Reading the interface of a minibinder for a bacterial SPOR domain-containing protein

The starting design is a helical minibinder of 93 residues that rests against strands and loops of its target, a bacterial SPOR domain-containing protein. All structures and binding outcomes described here are computed predictions, not measurements.

Target sequence: MNSSQISEKLTAEGCSPENFVVNGHGSDVYSLRESGGTWSVFYTERGVDEPPIFSSRSEEEACQFFYDFIMRMEHWHIVGFYKEKAAAEAMESRLASVGIKAIRNDIPAYHTRNDTRYRVFVVGKDIFKFKQAFGEPQVAYA

Starting design: MLLDGKITYEQAEERFKDYSPEELEEVRDSIIEFIPHALTFNDAKQVQIGIRVLYELRPSLAEEIKREVRRFLEENPDATETRKNFEYAGVLR

Computed backbone of the complex, before any changes:
Amino acid sequence: MNSSQISEKLTAEGCSPENFVVNGHGSDVYSLRESGGTWSVFYTERGVDEPPIFSSRSEEEACQFFYDFIMRMEHWHIVGFYKEKAAAEAMESRLASVGIKAIRNDIPAYHTRNDTRYRVFVVGKDIFKFKQAFGEPQVAYA
Amino acid sequence: MLLDGKITYEQAEERFKDYSPEELEEVRDSIIEFIPHALTFNDAKQVQIGIRVLYELRPSLAEEIKREVRRFLEENPDATETRKNFEYAGVLR
């Protein structure tokens, strides 16, 4: 596989576009980039590139390394972030009605003790089923 | 609290630069309390951002968070996804 194909392949596997960049710039993200005939994989933070975790003069080898690296990351997508438990439960019911497995993970002390937030996630390619049924996730962090 | 969702490094730095020592300790405590709930790669990035900003302001607080991440992973060997996320985000470096 080559660099013109890899972004589409990762997206099709249910990887978040927030987790990777190919021949571009991002903040707090893993990148695959070519410079001077060398393909490098590295993390970027504040526009500063960390030392590469992998380098190769073979595009195919670097693309395969990057694909495998990103695919090892978790594939959970947030679809709900709520102050009320009942809202998270309603989202779980909506997901169940279309055959999507929901994952719950709550934050018990968001700003202060007993300030709970209820989170709902979907896994991997289920994000496509979610979007087909409900459109883009509407998540408000508050 | 650092964890307003997808805070960037620049946003965290701007928020924390005027915090009192006590407020910075509250940030450390909030991040430590969040560690067991840091389910996703984005969660791990939030922890890393907090660590990086605290290193500029109060390095000892950042080191405390890193120790608590290591302790959590040692005490919870079954948290394989969380371990991978922290490793990928560079939290353990």

The binder's second helix lays Phe34 and His37 against target Ile107 and Pro108, and the following loop covers target Trp76. In the third helix, Phe41 nestles among target Asn19, Tyr30 and Met73, while Asp43 and Arg52 form salt bridges with target Arg119 and Glu45. Each variant makes swaps in the working design, the best binder so far.

Binder Ser30 has no steady contact, and Glu33 rests on target Ala109. Would swapping Ser30 to Ile and Glu33 to Ala be a gain or a loss for binding? A predicted gain, and both swaps enter the working design. Ile30 lies against target Ala109 and His111, Ala33 only grazes that loop, and binder Glu26 and Asp29 reach target Thr112 and Arg113. Added nonpolar packing may explain it, though neither swap is tested alone.

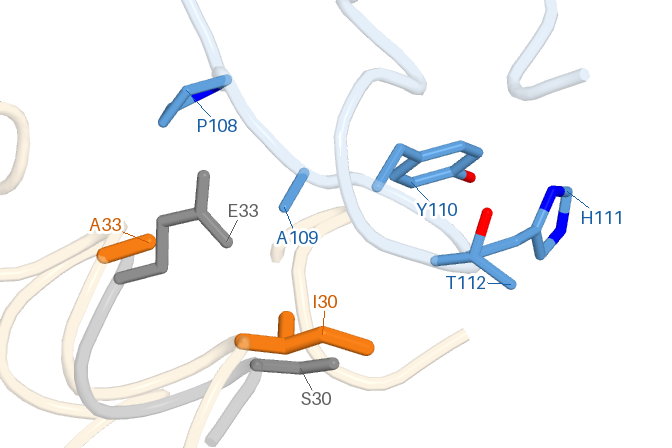
Ser30 to Ile and Glu33 to Ala, with old side chains in gray, new ones in orange and target Pro108 through Thr112 in blue. In every panel, a dashed line is a polar contact in that particular model; the discussion ignores those that don't recur across predictions.

Binder His37 touches target Pro108 and hydrogen bonds to Asn105 and Asp106, while binder Tyr88 lies against target Phe69 and Met73. With His37 to Asn and Tyr88 to Phe, does the variant hold on as well as before? No, it is predicted to hold less well. Phe88 keeps the ring's contacts, but Asn37 leaves target Pro108, and binder Asn42 loses a hydrogen bond to target Glu18. Either loss could contribute.

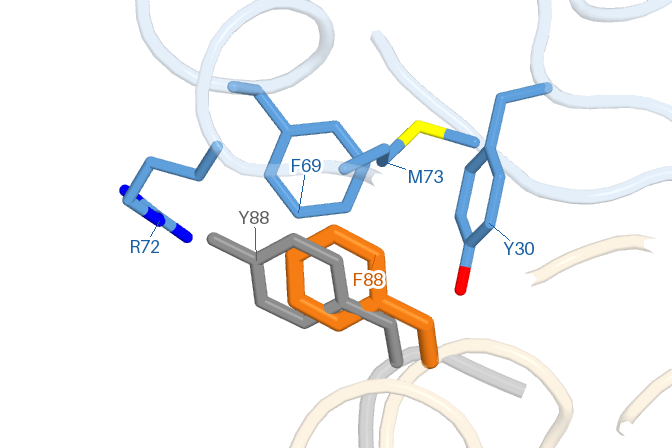
Tyr88 to Phe beside target Tyr30, Phe69, Arg72 and Met73.

Besides its ring contacts, binder Tyr88 makes a backbone hydrogen bond to target Tyr30. What is the impact of Tyr88 to Arg on binding strength? Predicted strength increases, and the swap is kept. Arg88 retains that bond and lies along target Tyr30 and Met73, leaving Phe69. Its long stem may supply packing while its charged tip stays in water.

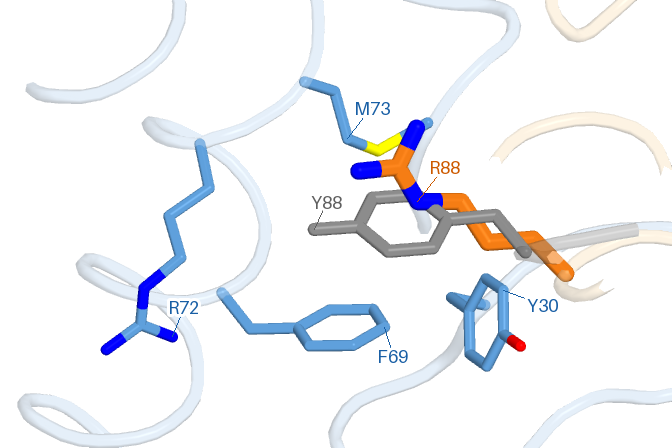
Tyr88 to Arg beside target Tyr30, Phe69 and Met73.

Binder Ile30 now contacts target Ala109 and Thr112, and Arg88 contacts target Tyr30 and Met73. Would Ile30 to Val with Arg88 to Pro be a gain or a loss? A large predicted loss, with no reliable placement of the binder. Proline probably disrupts the fifth helix, although the shorter valine may also cost packing.

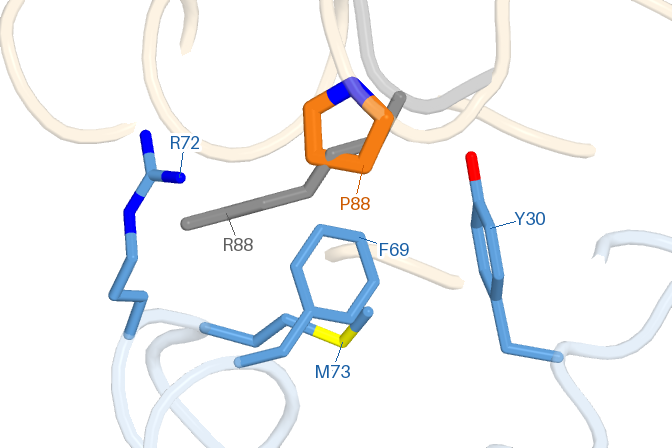
Arg88 to Pro with target Tyr30, Phe69 and Met73.

Binder Asn42 only brushes target Glu18. Does the Asn42 to His variant hold on as well? No, its modelled hold is weaker. His42 touches and hydrogen bonds to that glutamate, but binder Asp4 loses a backbone hydrogen bond to target Tyr141. The added local contact does not explain the decline.

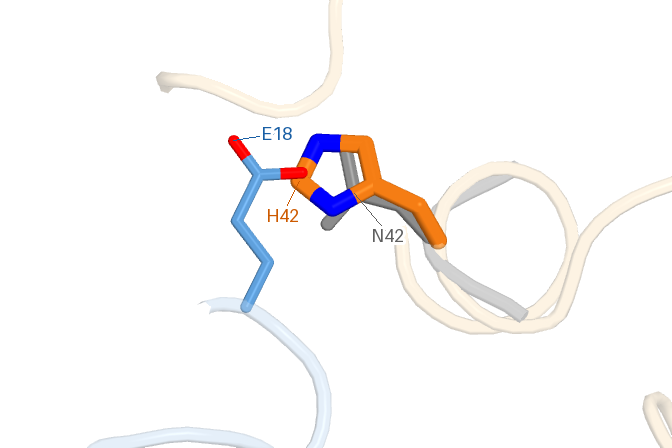
Asn42 to His beside target Glu18.

Binder Leu39 sits against target Trp76, Asn105 and Phe121, and Arg88 against target Tyr30 and Met73. How do Leu39 to Phe and Arg88 to Asn affect binding strength? Computed strength falls sharply. Phe39 loses target Phe121, and Asn88 loses target Met73. Asparagine may be too short and the ring an awkward fit, but their effects cannot be separated.

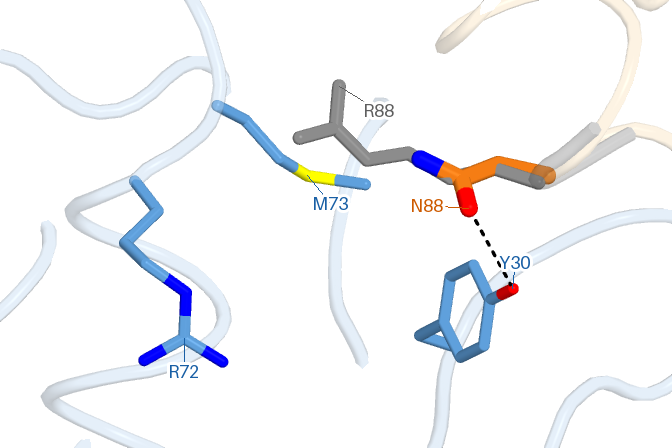
Arg88 to Asn beside target Tyr30, Arg72 and Met73.

Binder Asp4 touches target Tyr110 and Tyr141, while Leu39 still meets target Trp76, Asn105 and Phe121. Would Asp4 to Ala with Leu39 to Lys be a gain or a loss? A predicted gain, and both are carried forward. Ala4 meets target Phe81 and Tyr110, and Lys39 touches only target Trp76. A positive side chain can pair favorably with a tryptophan ring, which may outweigh the lost contacts.

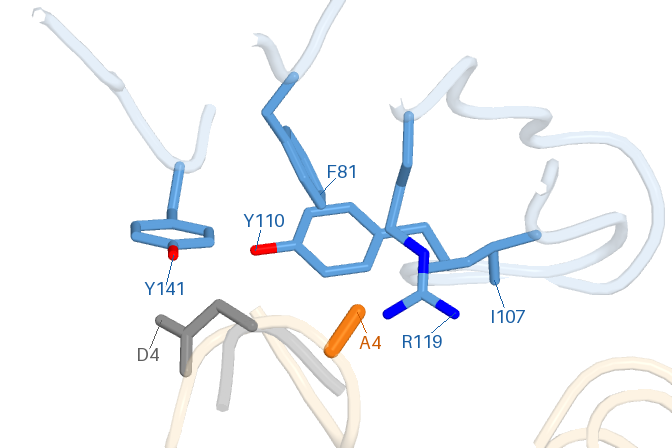
Asp4 to Ala among target Phe81, Tyr110 and Tyr141.

Binder Lys84 makes no lasting contact in the working design. Does the Lys84 to Gln variant hold on as well? Yes, about as well in the prediction, and the working design is unchanged. Gln84 also finds no steady partner, which probably explains the indifference.

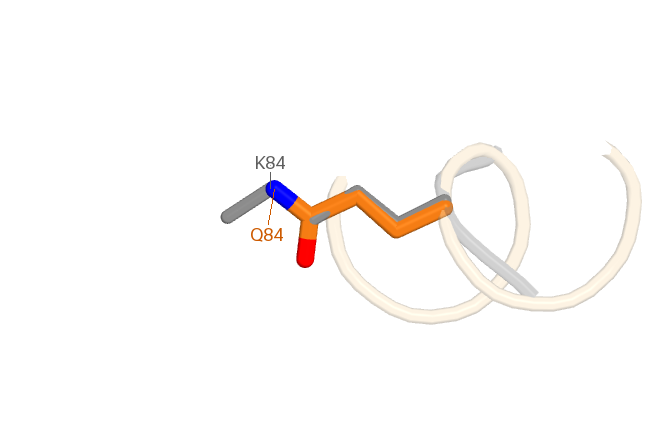
Lys84 to Gln, with no target residue near enough to draw.

Binder Ala4 rests on target Phe81 and Tyr110. What does returning Ala4 to Asp do to binding strength? Predicted strength is essentially unaffected, so Ala4 stays. Asp4 touches target Tyr141 instead. Since undoing this swap costs little, Lys39 appears responsible for the earlier joint gain.

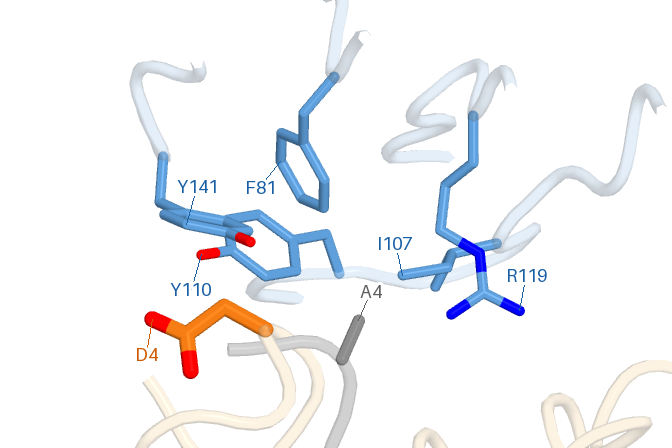
Ala4 to Asp among target Phe81, Tyr110 and Tyr141.

Binder Phe34 leans on target Ile107, and Lys39 on target Trp76. Would Phe34 to Ile with Lys39 to Leu be a gain or a loss? A predicted loss. Ile34 keeps the same partner, and Leu39 adds target Asn105. The result fits a preference for lysine beside the tryptophan, though removing the Phe34 ring may also matter.

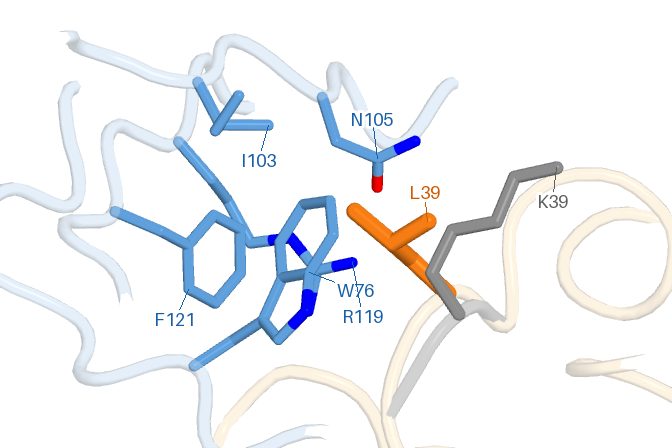
Lys39 to Leu beside target Trp76, Asn105 and Phe121.

Binder Arg52 pairs with target Glu45, while Glu81 hydrogen bonds to the backbone of target Glu74 despite their like charges. With Arg52 to Tyr and Glu81 to Asn, does the variant hold on as well? No, it is expected to hold less well. Asn81 hydrogen bonds to target Glu74 without repulsion, and Tyr52 still touches target Glu45, so the missing salt bridge is the likelier cause.

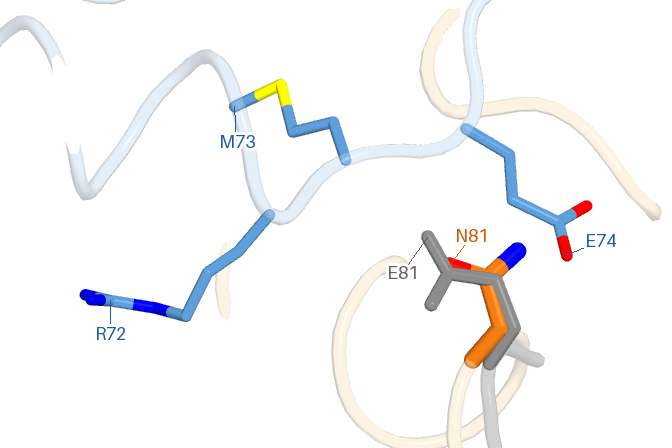
Glu81 to Asn beside target Arg72, Met73 and Glu74.

Binder Met1 contacts target Tyr110, and Lys45 hydrogen bonds to the backbone of target Glu18 and Asp28. What is the impact of Met1 to Val and Lys45 to Arg? Computed binding strength is about the same, and neither is adopted. Val1 meets target His111, while Arg45 preserves the backbone bonds and also bonds to target Asn19. Either positive side chain seems able to serve here.

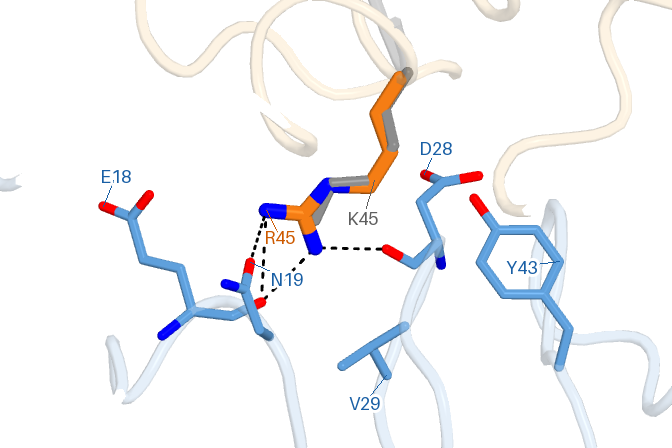
Lys45 to Arg beside target Glu18, Asn19 and Asp28.

Binder Asn42 skims target Glu18, and Arg88 lies along target Tyr30 and Met73. Would Asn42 to Glu with Arg88 to Tyr be a gain or a loss? A predicted loss. Glu42 brings a like charge near target Glu18, and Tyr88 regains target Phe69 but undoes an earlier improvement. Both plausibly contribute.

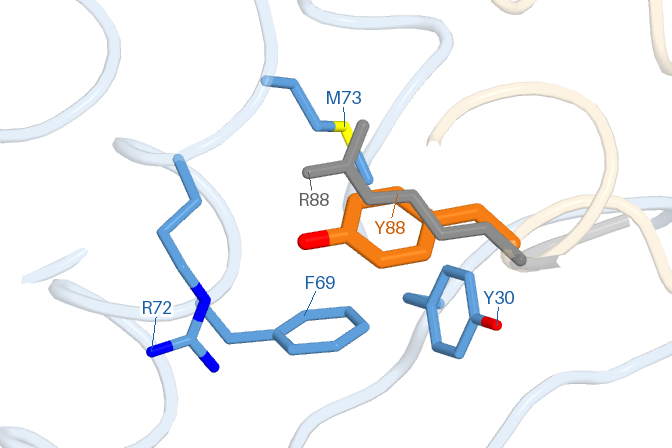
Arg88 to Tyr beside target Tyr30, Phe69 and Met73.

Binder His37 rests on target Pro108, and Phe41 sits among target Asn19, Tyr30, Tyr43 and Met73. With His37 to Phe and Phe41 to Lys, does the variant hold on as well? No, its predicted hold is far weaker. Phe37 lacks histidine's hydrogen bonds to target Asn105 and Asp106. Lys41 abandons the ring's packing and takes over the backbone bonds to target Glu18 and Asp28 from binder Lys45. Emptying a largely nonpolar site is probably costly, though neither swap is isolated.

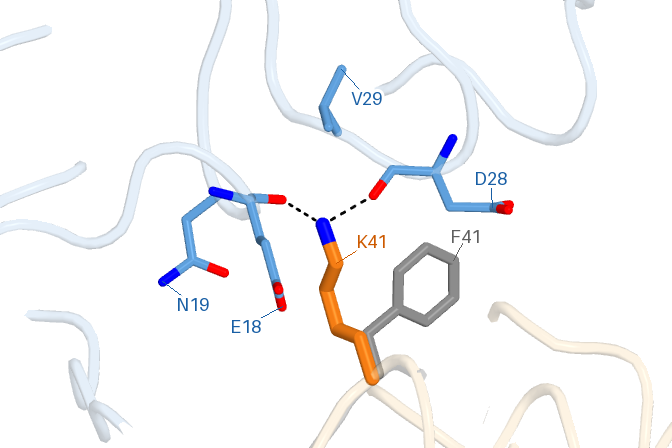
Phe41 to Lys near target Glu18, Asn19 and Asp28, with the old binder laid onto the new pose.

Binder Asp43 forms a salt bridge with target Arg119. How does Asp43 to Arg affect binding strength? Predicted strength drops steeply, and no dependable bound arrangement emerges. The likely reason is that attraction becomes repulsion between positive charges.

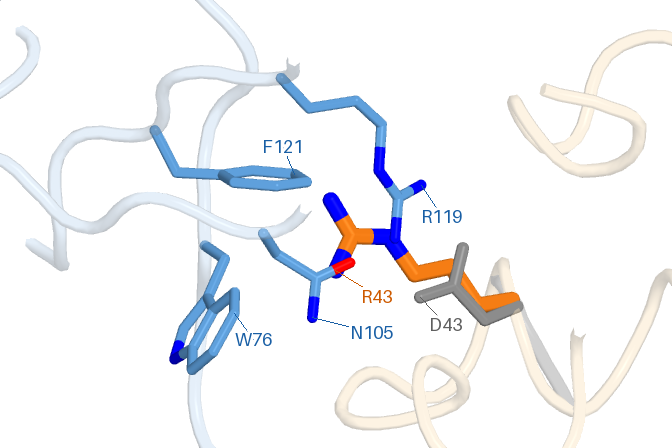
Asp43 to Arg near target Trp76 and Arg119, with the variant laid onto the earlier pose.

Binder Ile30 touches target Ala109, His111 and Thr112, and Phe34 covers target Ile107. Would Ile30 to Leu with Phe34 to Asp be a gain or a loss? A large predicted loss, leaving the binder's position uncertain. Placing a charge against the target's nonpolar isoleucine seems the harsher change, but leucine's different shape could contribute.

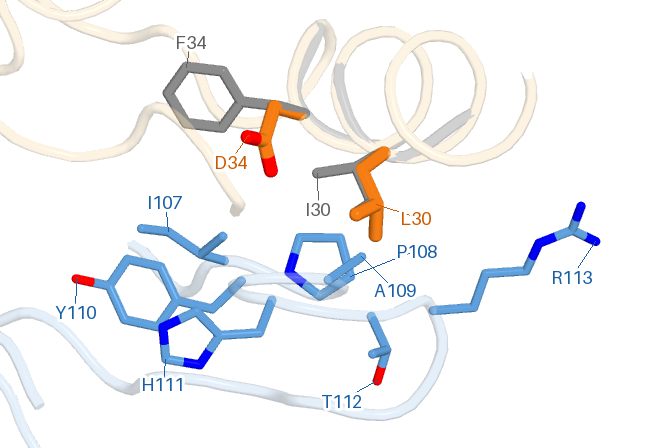
Ile30 to Leu and Phe34 to Asp along target Ile107 through Arg113, with the variant laid onto the earlier pose.

Binder Ala4 meets target Phe81 and Tyr110, and Asp43 pairs with target Arg119. With Ala4 to Thr and Asp43 to Asn, does the variant hold on as well? No, it is predicted to hold far less well, and its placement is unreliable. Asparagine has aspartate's size without its charge, so the lost salt bridge is the main suspect.

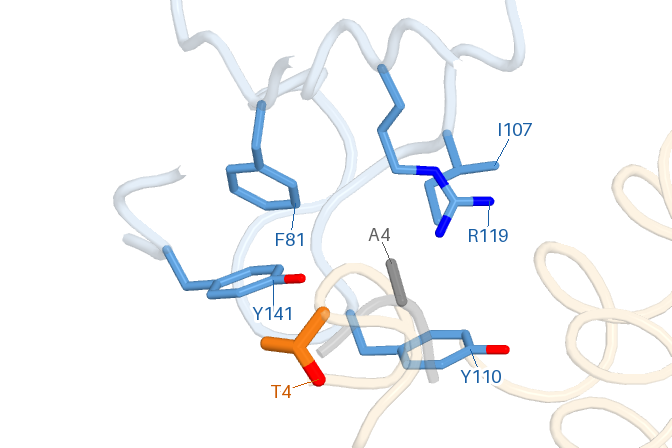
Ala4 to Thr with target Phe81, Tyr110 and Tyr141.

Binder Glu10 hardly reaches target Arg46, whereas Arg52 forms a salt bridge with target Glu45. What is the impact of Glu10 to Ser and Arg52 to Met? Modelled binding strength decreases greatly. The binder shifts, and neither new residue keeps a steady contact. This again suggests that position 52 needs its charge, although it never changes alone.

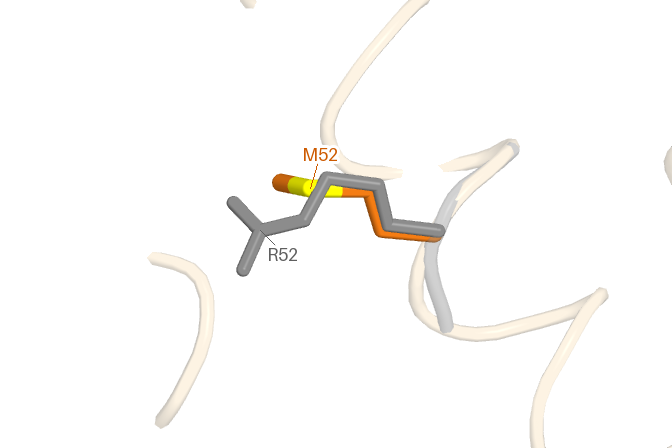
Arg52 to Met, with the old binder laid onto the new pose and no target residue near enough to draw.

Binder Glu26 rests on target Thr112, and Asp43 pairs with target Arg119. Would Glu26 to Arg with Asp43 to Asn be a gain or a loss? A large predicted loss, with no trustworthy complex to inspect. Arg26 may play a part, but every variant lacking Asp43 fares this badly, which points to the salt bridge.

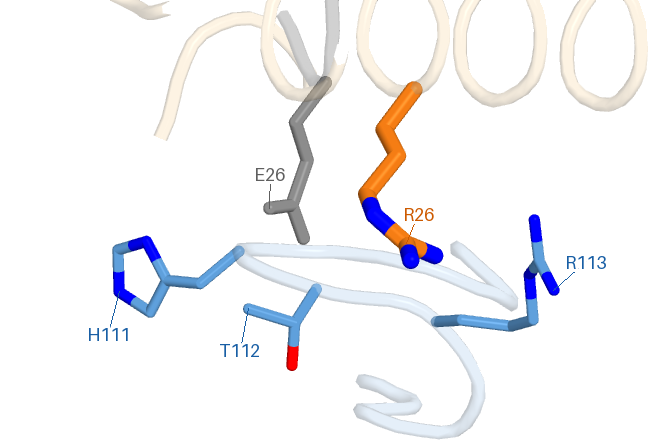
Glu26 to Arg with target His111, Thr112 and Arg113.

The best design overall carries Asp4 to Ala, Ser30 to Ile, Glu33 to Ala, Leu39 to Lys and Tyr88 to Arg. It is predicted to bind far better than the start, with a confidently modelled interface.

Final design: MLLAGKITYEQAEERFKDYSPEELEEVRDIIIAFIPHAKTFNDAKQVQIGIRVLYELRPSLAEEIKREVRRFLEENPDATETRKNFERAGVLR

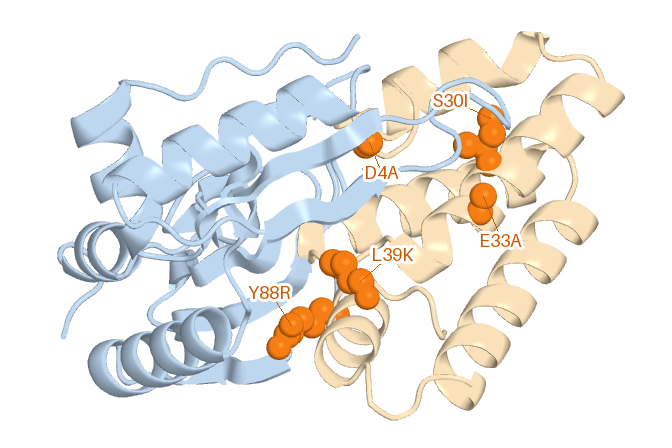
The final complex, with the target in pale blue, the binder in pale orange and side chains that differ from the start as orange spheres.

The predictions favor a binder with nonpolar packing supported by matched charges. The clearest need is Asp43 opposite target Arg119, and there is direct support for Arg88 along target Tyr30 and Met73 and for Lys39 against target Trp76. Paired swaps suggest, less certainly, keeping Ile30 on the target loop around Ala109, Phe34 on target Ile107, His37 by target Asp106 and Pro108, Phe41 among the target's tyrosines, and Arg52 opposite target Glu45.

Binder position 4 accepts alanine or aspartate, 45 lysine or arginine, and 84 lysine or glutamine. The predictions disfavor neutralizing or reversing the charge at 43, removing it at 52, putting charges at 34 or 41, histidine or glutamate at 42, and proline or asparagine at 88, though most of these appear only alongside another swap.